# Mutating a nanobody against a Shewanella DUF1488 protein

The target is a DUF1488 domain-containing protein from Shewanella.

Target sequence: MNQSIIFTDIVEWDEALKQVYLIVQVQGVNVSCFIKPAIIEKLTSTTIKNGTEALVAFEQVRFDIEDLAEALIESESFDEHGHIYIE

Starting nanobody, numbered sequentially: QVQLVESGGGLVQPGGSLRLSCAASGITISNKIVGWYRQAPGKQRELVARSFRNGQTTYADSVKGRFTISRDNDKSTVYLQMNSLKPEDTAVYYCNILSVDAAEVKIYDSWGQGTQVTVSS

The two are predicted to dock like this:
Amino acid sequence: MNQSIIFTDIVEWDEALKQVYLIVQVQGVNVSCFIKPAIIEKLTSTTIKNGTEALVAFEQVRFDIEDLAEALIESESFDEHGHIYIE
Amino acid sequence: QVQLVESGGGLVQPGGSLRLSCAASGITISNKIVGWYRQAPGKQRELVARSFRNGQTTYADSVKGRFTISRDNDKSTVYLQMNSLKPEDTAVYYCNILSVDAAEVKIYDSWGQGTQVTVSS
Repeated sequence: MNQSIIFTDIVEWDEALKQVYLIVQVQGVNVSCFIKPAIIEKLTSTTIKNGTEALVAFEQVRFDIEDLAEALIESESFDEHGHIYIE
Repeated sequence: QVQLVESGGGLVQPGGSLRLSCAASGITISNKIVGWYRQAPGKQRELVARSFRNGQTTYADSVKGRFTISRDNDKSTVYLQMNSLKPEDTAVYYCNILSVDAAEVKIYDSWGQGTQVTVSS
């Protein structure tokens, strides 16, 4: 069991950037994971018009998004600010 | 290698029923998003039904109440039960499975070759 990656229940809509973010604990440190609506739209085959719709759709595909995030973390694909982007 | 094979299509009269099957080999479907799409001549491919990992299903408005998606994870098979068929349901029906490609960090679509459904009086 890998205790270095823990997905939290902290998920919100960033209105300024028009994206979802999720907090993931990596080695006990909080890491922001940013998810563009386009990937969620692909997974759900829906169109997202606002933050409420984005969060509802995200919950349908949370497991898939978490798999993508885990792959990025394991490959150390952090940006220069230590963030993960799923797009 | 992943292979999806659809079956169960055919010619049926309006009001009839068909059950489509999609046998998946080389892939485990229990942790995948699975679905059915259709494409009629001269039209764009459209979503018919989806089954998510969390147990939820969604349907196109045009088929709600008439079509049911289901899956048998042990047999790696996805189903579409189609009742009360109408001429406008005439299309090639495609099975679709979405999976994560960890190496590319992308969503990968697996598609069958399709099965023809023709509804005519």

Nothing here is measured in a laboratory: every structure and every outcome comes from computational prediction.

## Round 1: L98→E + V105→L

In the binder's CDR3, L98 rests on target L43 and V105 on target L72. The pair of mutations is predicted to be beneficial, and the variant becomes the incumbent. Both contacts persist, while binder A102 gains target D67 and binder I33 loses target D64. The longer leucine may fit L72 better, although neither mutation is tested alone.

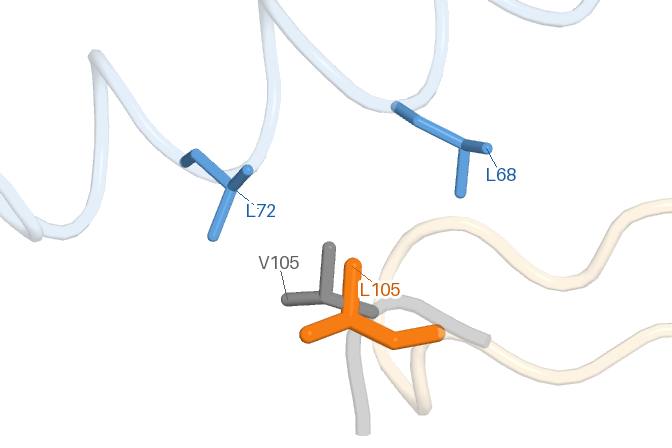
V105→L near target L68 and L72, with the old side chain gray, the new one orange and target residues blue. These views use one predicted model apiece and draw its polar contacts as dashes; the text goes by what most predictions agree on, which may be fewer bonds.

## Round 2: F52→T + Q56→R

In CDR2, F52 lies against target T44, Q60 and V61, and Q56 hydrogen-bonds to Q60. The change is predicted to be strongly deleterious, so the incumbent stays. No reliable binding pose emerges. Threonine probably cannot cover the same surface as the ring, though the arginine may also contribute.

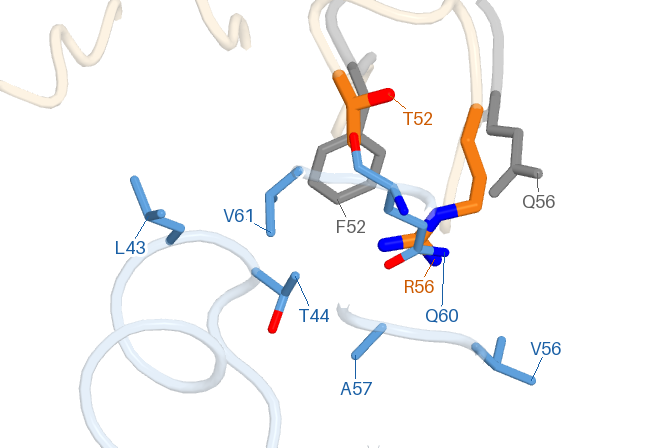
F52→T + Q56→R laid onto the incumbent's pose, near target T44, Q60 and V61.

## Round 3: R50→L + R53→G

Binder R50 hydrogen-bonds to target S45 and the L43 backbone. Its CDR2 neighbor R53 leans on target F63 and forms salt bridges with D64 and D67. Replacing both is predicted to be deleterious and is not kept. L50 only grazes target T44, and G53 skims Q60 and F63. The missing hydrogen bonds and salt bridges plausibly explain the decline.

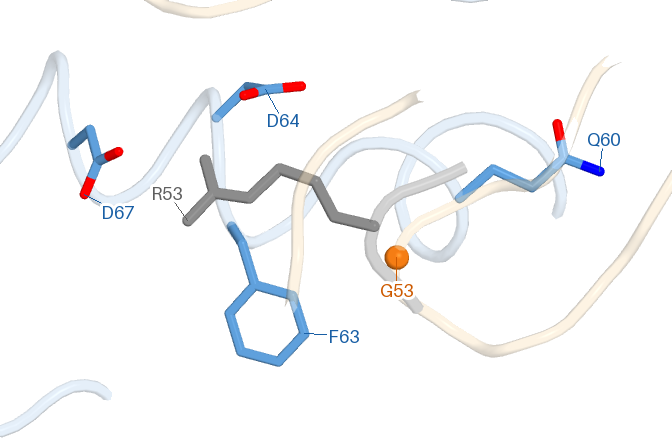
R53→G near target Q60, F63, D64 and D67.

## Round 4: F52→H + D109→V

F52 covers target T44, Q60 and V61, whereas D109 in CDR3 just brushes target K42. A strongly deleterious effect is predicted, and the variant is dropped. Its placement on the target is uncertain. Histidine's smaller, more polar ring may be a poor substitute, but losing an acid near K42 could matter too.

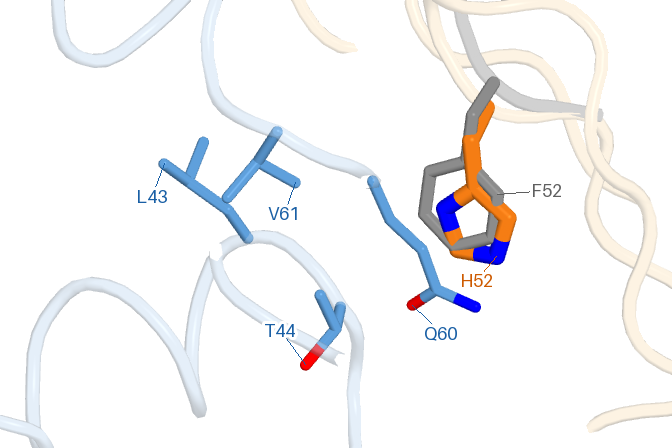
F52→H laid onto the incumbent's pose, near target L43, T44, Q60 and V61.

## Round 5: E98→V + A102→T

Binder E98 sits against target L43, and A102 against target D67 and L68. This pair is predicted to be beneficial and gives a new incumbent. V98 hardly reaches L43, T102 contacts D67 and A71, and binder I33 regains target D64. The gain may come from removing a charge beside a leucine, from threonine's extra reach along the helix, or both.

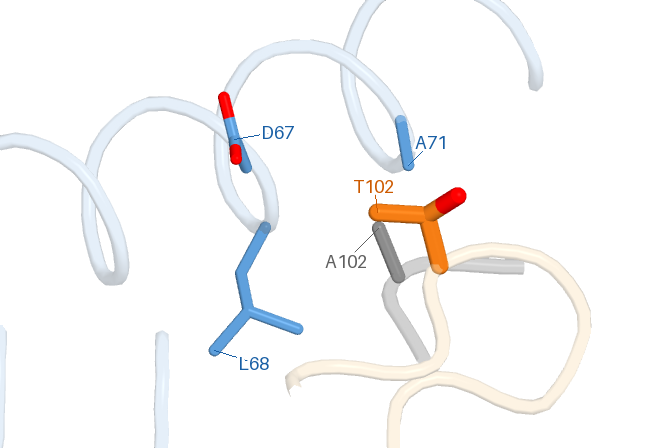
A102→T near target D67, L68 and A71.

## Round 6: I33→N + L105→G

I33 in CDR1 touches target L43 and D64, and L105 touches target L72. The mutations are predicted to be deleterious, leaving the incumbent in place. N33 hydrogen-bonds to D64, but G105 loses L72 and scarcely meets L68. New contacts, including a hydrogen bond from the binder's I107 backbone to target K42, apparently cannot replace two hydrophobic side chains.

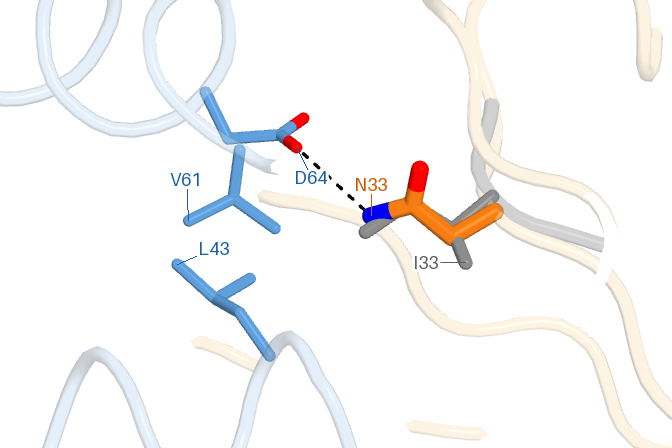
I33→N near target L43, V61 and D64.

## Round 7: F52→Q + R53→H

Binder F52 covers the patch around target V61, and R53 pairs with target D64 and D67. The prediction is strongly deleterious, and neither mutation is retained. The variant has no dependable pose, probably because glutamine lacks the hydrophobic ring and histidine is shorter than arginine and mostly uncharged.

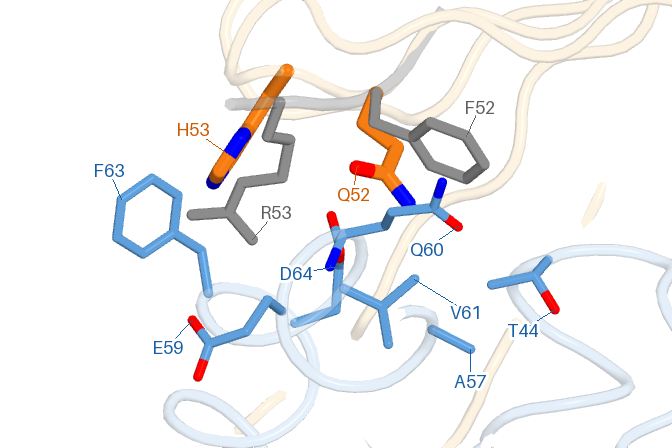
F52→Q + R53→H laid onto the incumbent's pose, near target T44, Q60, V61, F63 and D64.

## Round 8: R53→Q + K106→V

R53 engages target F63, D64 and D67, while K106 in CDR3 makes no lasting contact. The combination is predicted to be deleterious and is set aside. V106 also stays clear. Q53 packs against target Q60, V61 and F63 and hydrogen-bonds to D64 and the nearby backbone. However, the salt bridges vanish, as does the bond from framework Y37 to target S45. Charge pairing seems worth more here than additional neutral contacts.

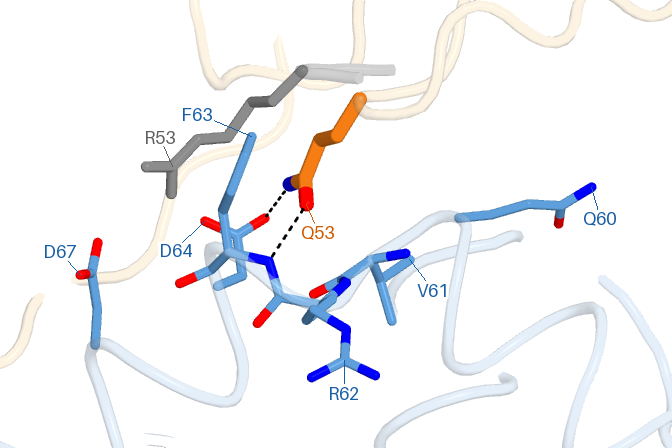
R53→Q near target Q60, V61, R62, F63, D64 and D67.

## Round 9: F52→Y + R53→D

F52 spans target T44, Q60 and V61, with R53 facing the two target aspartates. These mutations are predicted to be strongly deleterious, so the incumbent stands. Y52 keeps Q60 and V61 but loses T44, and D53 brings a negative charge close to D64. Repulsion is a likely cause, which leaves tyrosine's own effect unresolved.

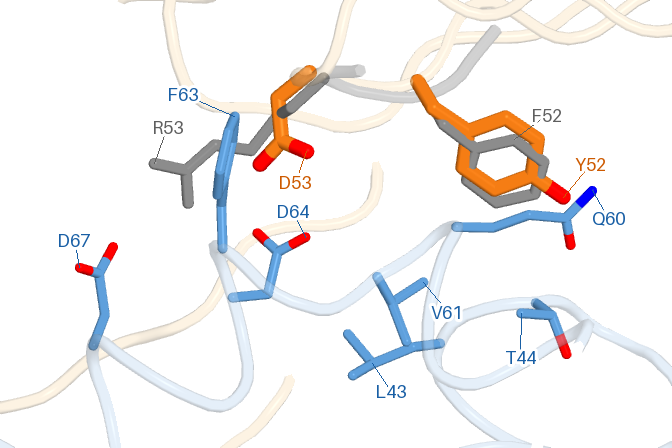
F52→Y + R53→D near target T44, Q60, V61, D64 and D67.

## Round 10: V100→L + I107→Y

In CDR3, V100 contacts target D64 and L68, and I107 nestles against target I39, K42 and L43. Enlarging both is predicted to be neutral, and the incumbent is unchanged. L100 meets D67 and L68. Y107 trades I39 and K42 for L68 and D64, hydrogen-bonding to the latter's backbone, while binder T102 loses its contacts. Gains and losses appear to cancel.

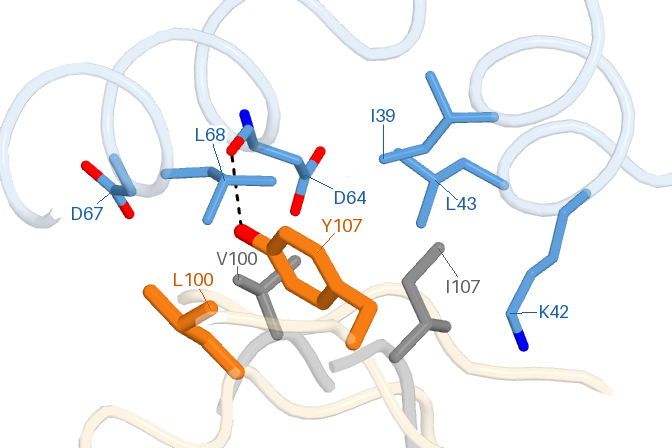
V100→L + I107→Y near target I39, K42, L43, D64, D67 and L68.

## Round 11: V100→L + K106→Q

Binder V100 lies on target D64 and L68, and K106 has no steady partner. The predicted effect is neutral, so neither mutation is carried forward. L100 touches the same two residues and Q106 remains unengaged, suggesting that the extra bulk at position 100 fits but adds little.

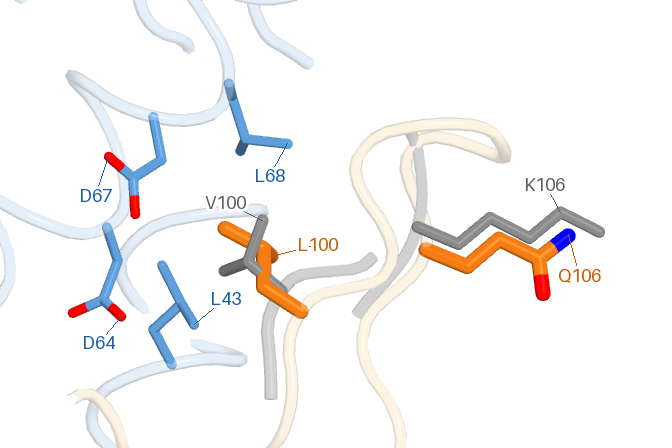
V100→L + K106→Q near target L43, D64, D67 and L68.

## Round 12: N31→S + R53→H

N31 in CDR1 lightly touches target D64, one of R53's salt-bridge partners. The variant is discarded, as the change is predicted to be strongly deleterious. No convincing pose is found. Because N31 makes so little contact, the loss of arginine is the likelier cause.

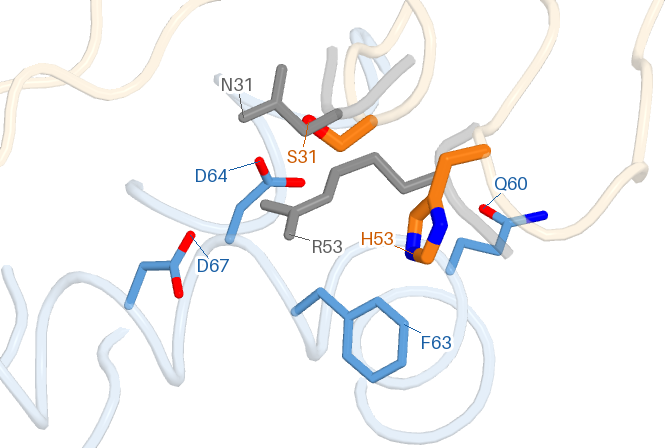
N31→S + R53→H near target Q60, F63, D64 and D67.

## Round 13: R50→G + N54→Y

Binder R50 bonds to target S45 and the L43 backbone, and N54 in CDR2 to the target's E59 backbone. Together the mutations are predicted to be strongly deleterious and are not adopted. The pose becomes uncertain. Glycine removes one polar anchor, and tyrosine may be too bulky to replace the other.

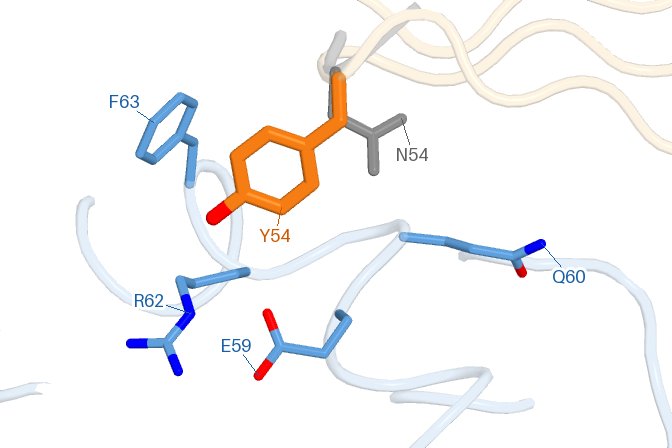
N54→Y near target E59, Q60, R62 and F63.

## Round 14: N54→L + T102→V

N54 hydrogen-bonds to the target's E59 backbone, and T102 rests on target D67 and A71. Here the prediction is strongly deleterious, and the incumbent remains. L54 packs against target F63, while V102 keeps only D67. Both replacements are similar in size to the originals but nonpolar, so polarity probably matters at one or both sites.

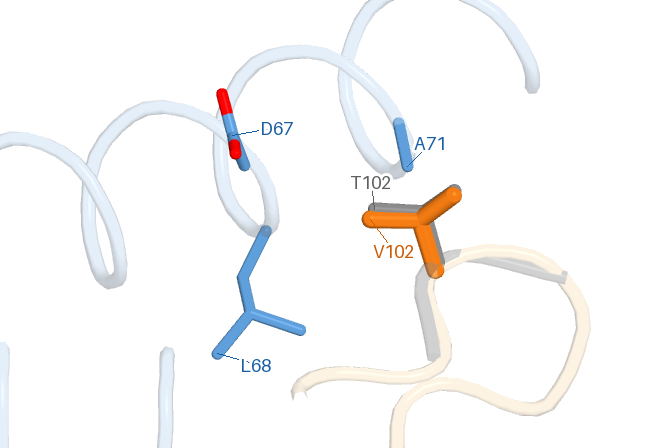
T102→V near target D67, L68 and A71.

## Round 15: I33→K + L105→E

Binder I33 contacts target L43 and D64, and L105 contacts target L72. Introducing these charges is predicted to be strongly deleterious, so the variant is abandoned. It has no trustworthy pose. As in round 6, the target's leucines seem to favor hydrophobic partners, although the two positions are again changed together.

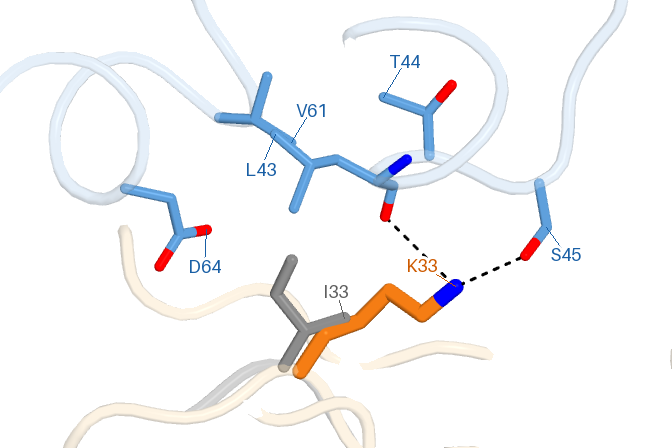
I33→K near target L43, T44, S45, V61 and D64.

## Round 16: R50→K + K106→T

R50 hydrogen-bonds to target S45 and the L43 backbone, while K106 has no regular contact. The pair is predicted to be beneficial and becomes the incumbent. K50 packs against target T44 and S45, and T106 makes no steady contact. The contacts do not readily explain the gain. Arginine's hydrogen bonds appear dispensable, so the leucine and glycine tried earlier may instead lack the necessary length or charge.

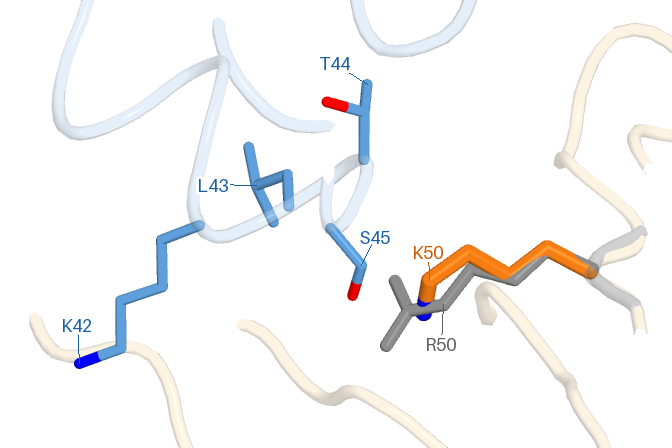
R50→K near target K42, L43, T44 and S45.

## Round 17: D101→N + I107→V

D101 in CDR3 has no stable partner, and I107 lies against target I39, K42 and L43. The outcome is predicted to be neutral, and the incumbent holds. N101 grazes target L68, while V107 preserves all three contacts, suggesting that isoleucine's extra carbon is unnecessary.

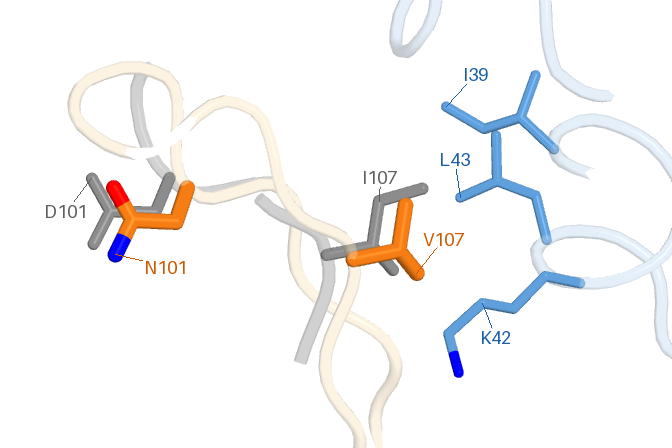
D101→N + I107→V near target I39, K42 and L43.

## Round 18: Q56→E + I107→V

Binder Q56 hydrogen-bonds to target Q60, and I107 occupies the patch beside target L43. A neutral effect is predicted, so the incumbent is retained. E56 keeps the hydrogen bond and also packs against Q60. V107 keeps its contacts and adds a backbone hydrogen bond to target K42. Both replacements probably serve much as the originals do.

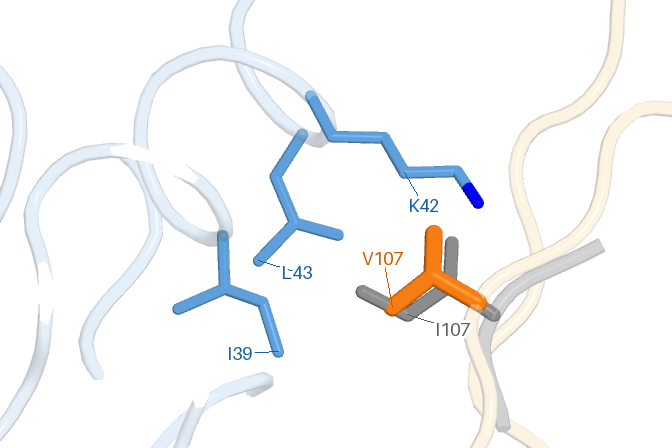
I107→V near target I39, K42 and L43.

## The final design

The best design is the round 16 variant, which carries R50→K + L98→V + A102→T + V105→L + K106→T. Its modelled interface is confident and is predicted to be much better than the starting one.

Final sequence: QVQLVESGGGLVQPGGSLRLSCAASGITISNKIVGWYRQAPGKQRELVAKSFRNGQTTYADSVKGRFTISRDNDKSTVYLQMNSLKPEDTAVYYCNIVSVDTAELTIYDSWGQGTQVTVSS

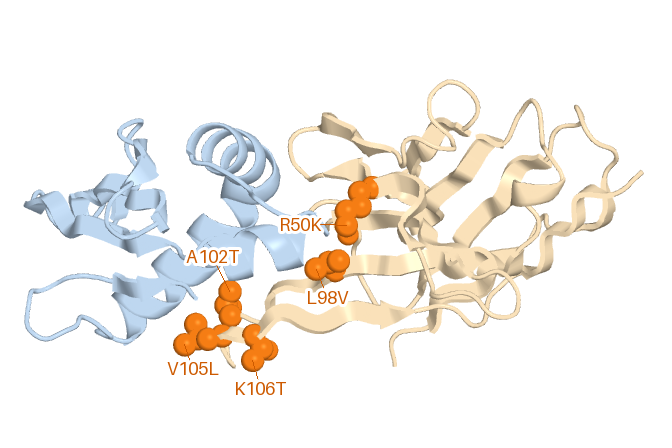
The final complex, with the target pale blue, the binder pale orange and side chains that differ from the start as orange spheres.

## What the target wants

Since every round changes two residues, preferences at single positions are inferences. In CDR2, the predictions favor phenylalanine at 52 over target T44, Q60 and V61, and arginine at 53 against F63, D64 and D67. They also favor a long, positive side chain at 50, asparagine at 54 for the target's E59 backbone, and glutamine or glutamate at 56 for Q60. Framework Y37, never mutated, bonds to target S45.

The target's leucines appear to want hydrophobic partners: binder I33 and I107 at L43, V100 at L68, and L105 at L72. Positions 100 and 107 tolerate some variation in size, and threonine at 102 suits target D67 and A71.

The predictions argue against smaller or more polar residues at 52, losing or reversing the charge at 53, leucine or glycine at 50, hydrophobic residues at 54, and giving up the hydrophobic side chains at 33 and 105.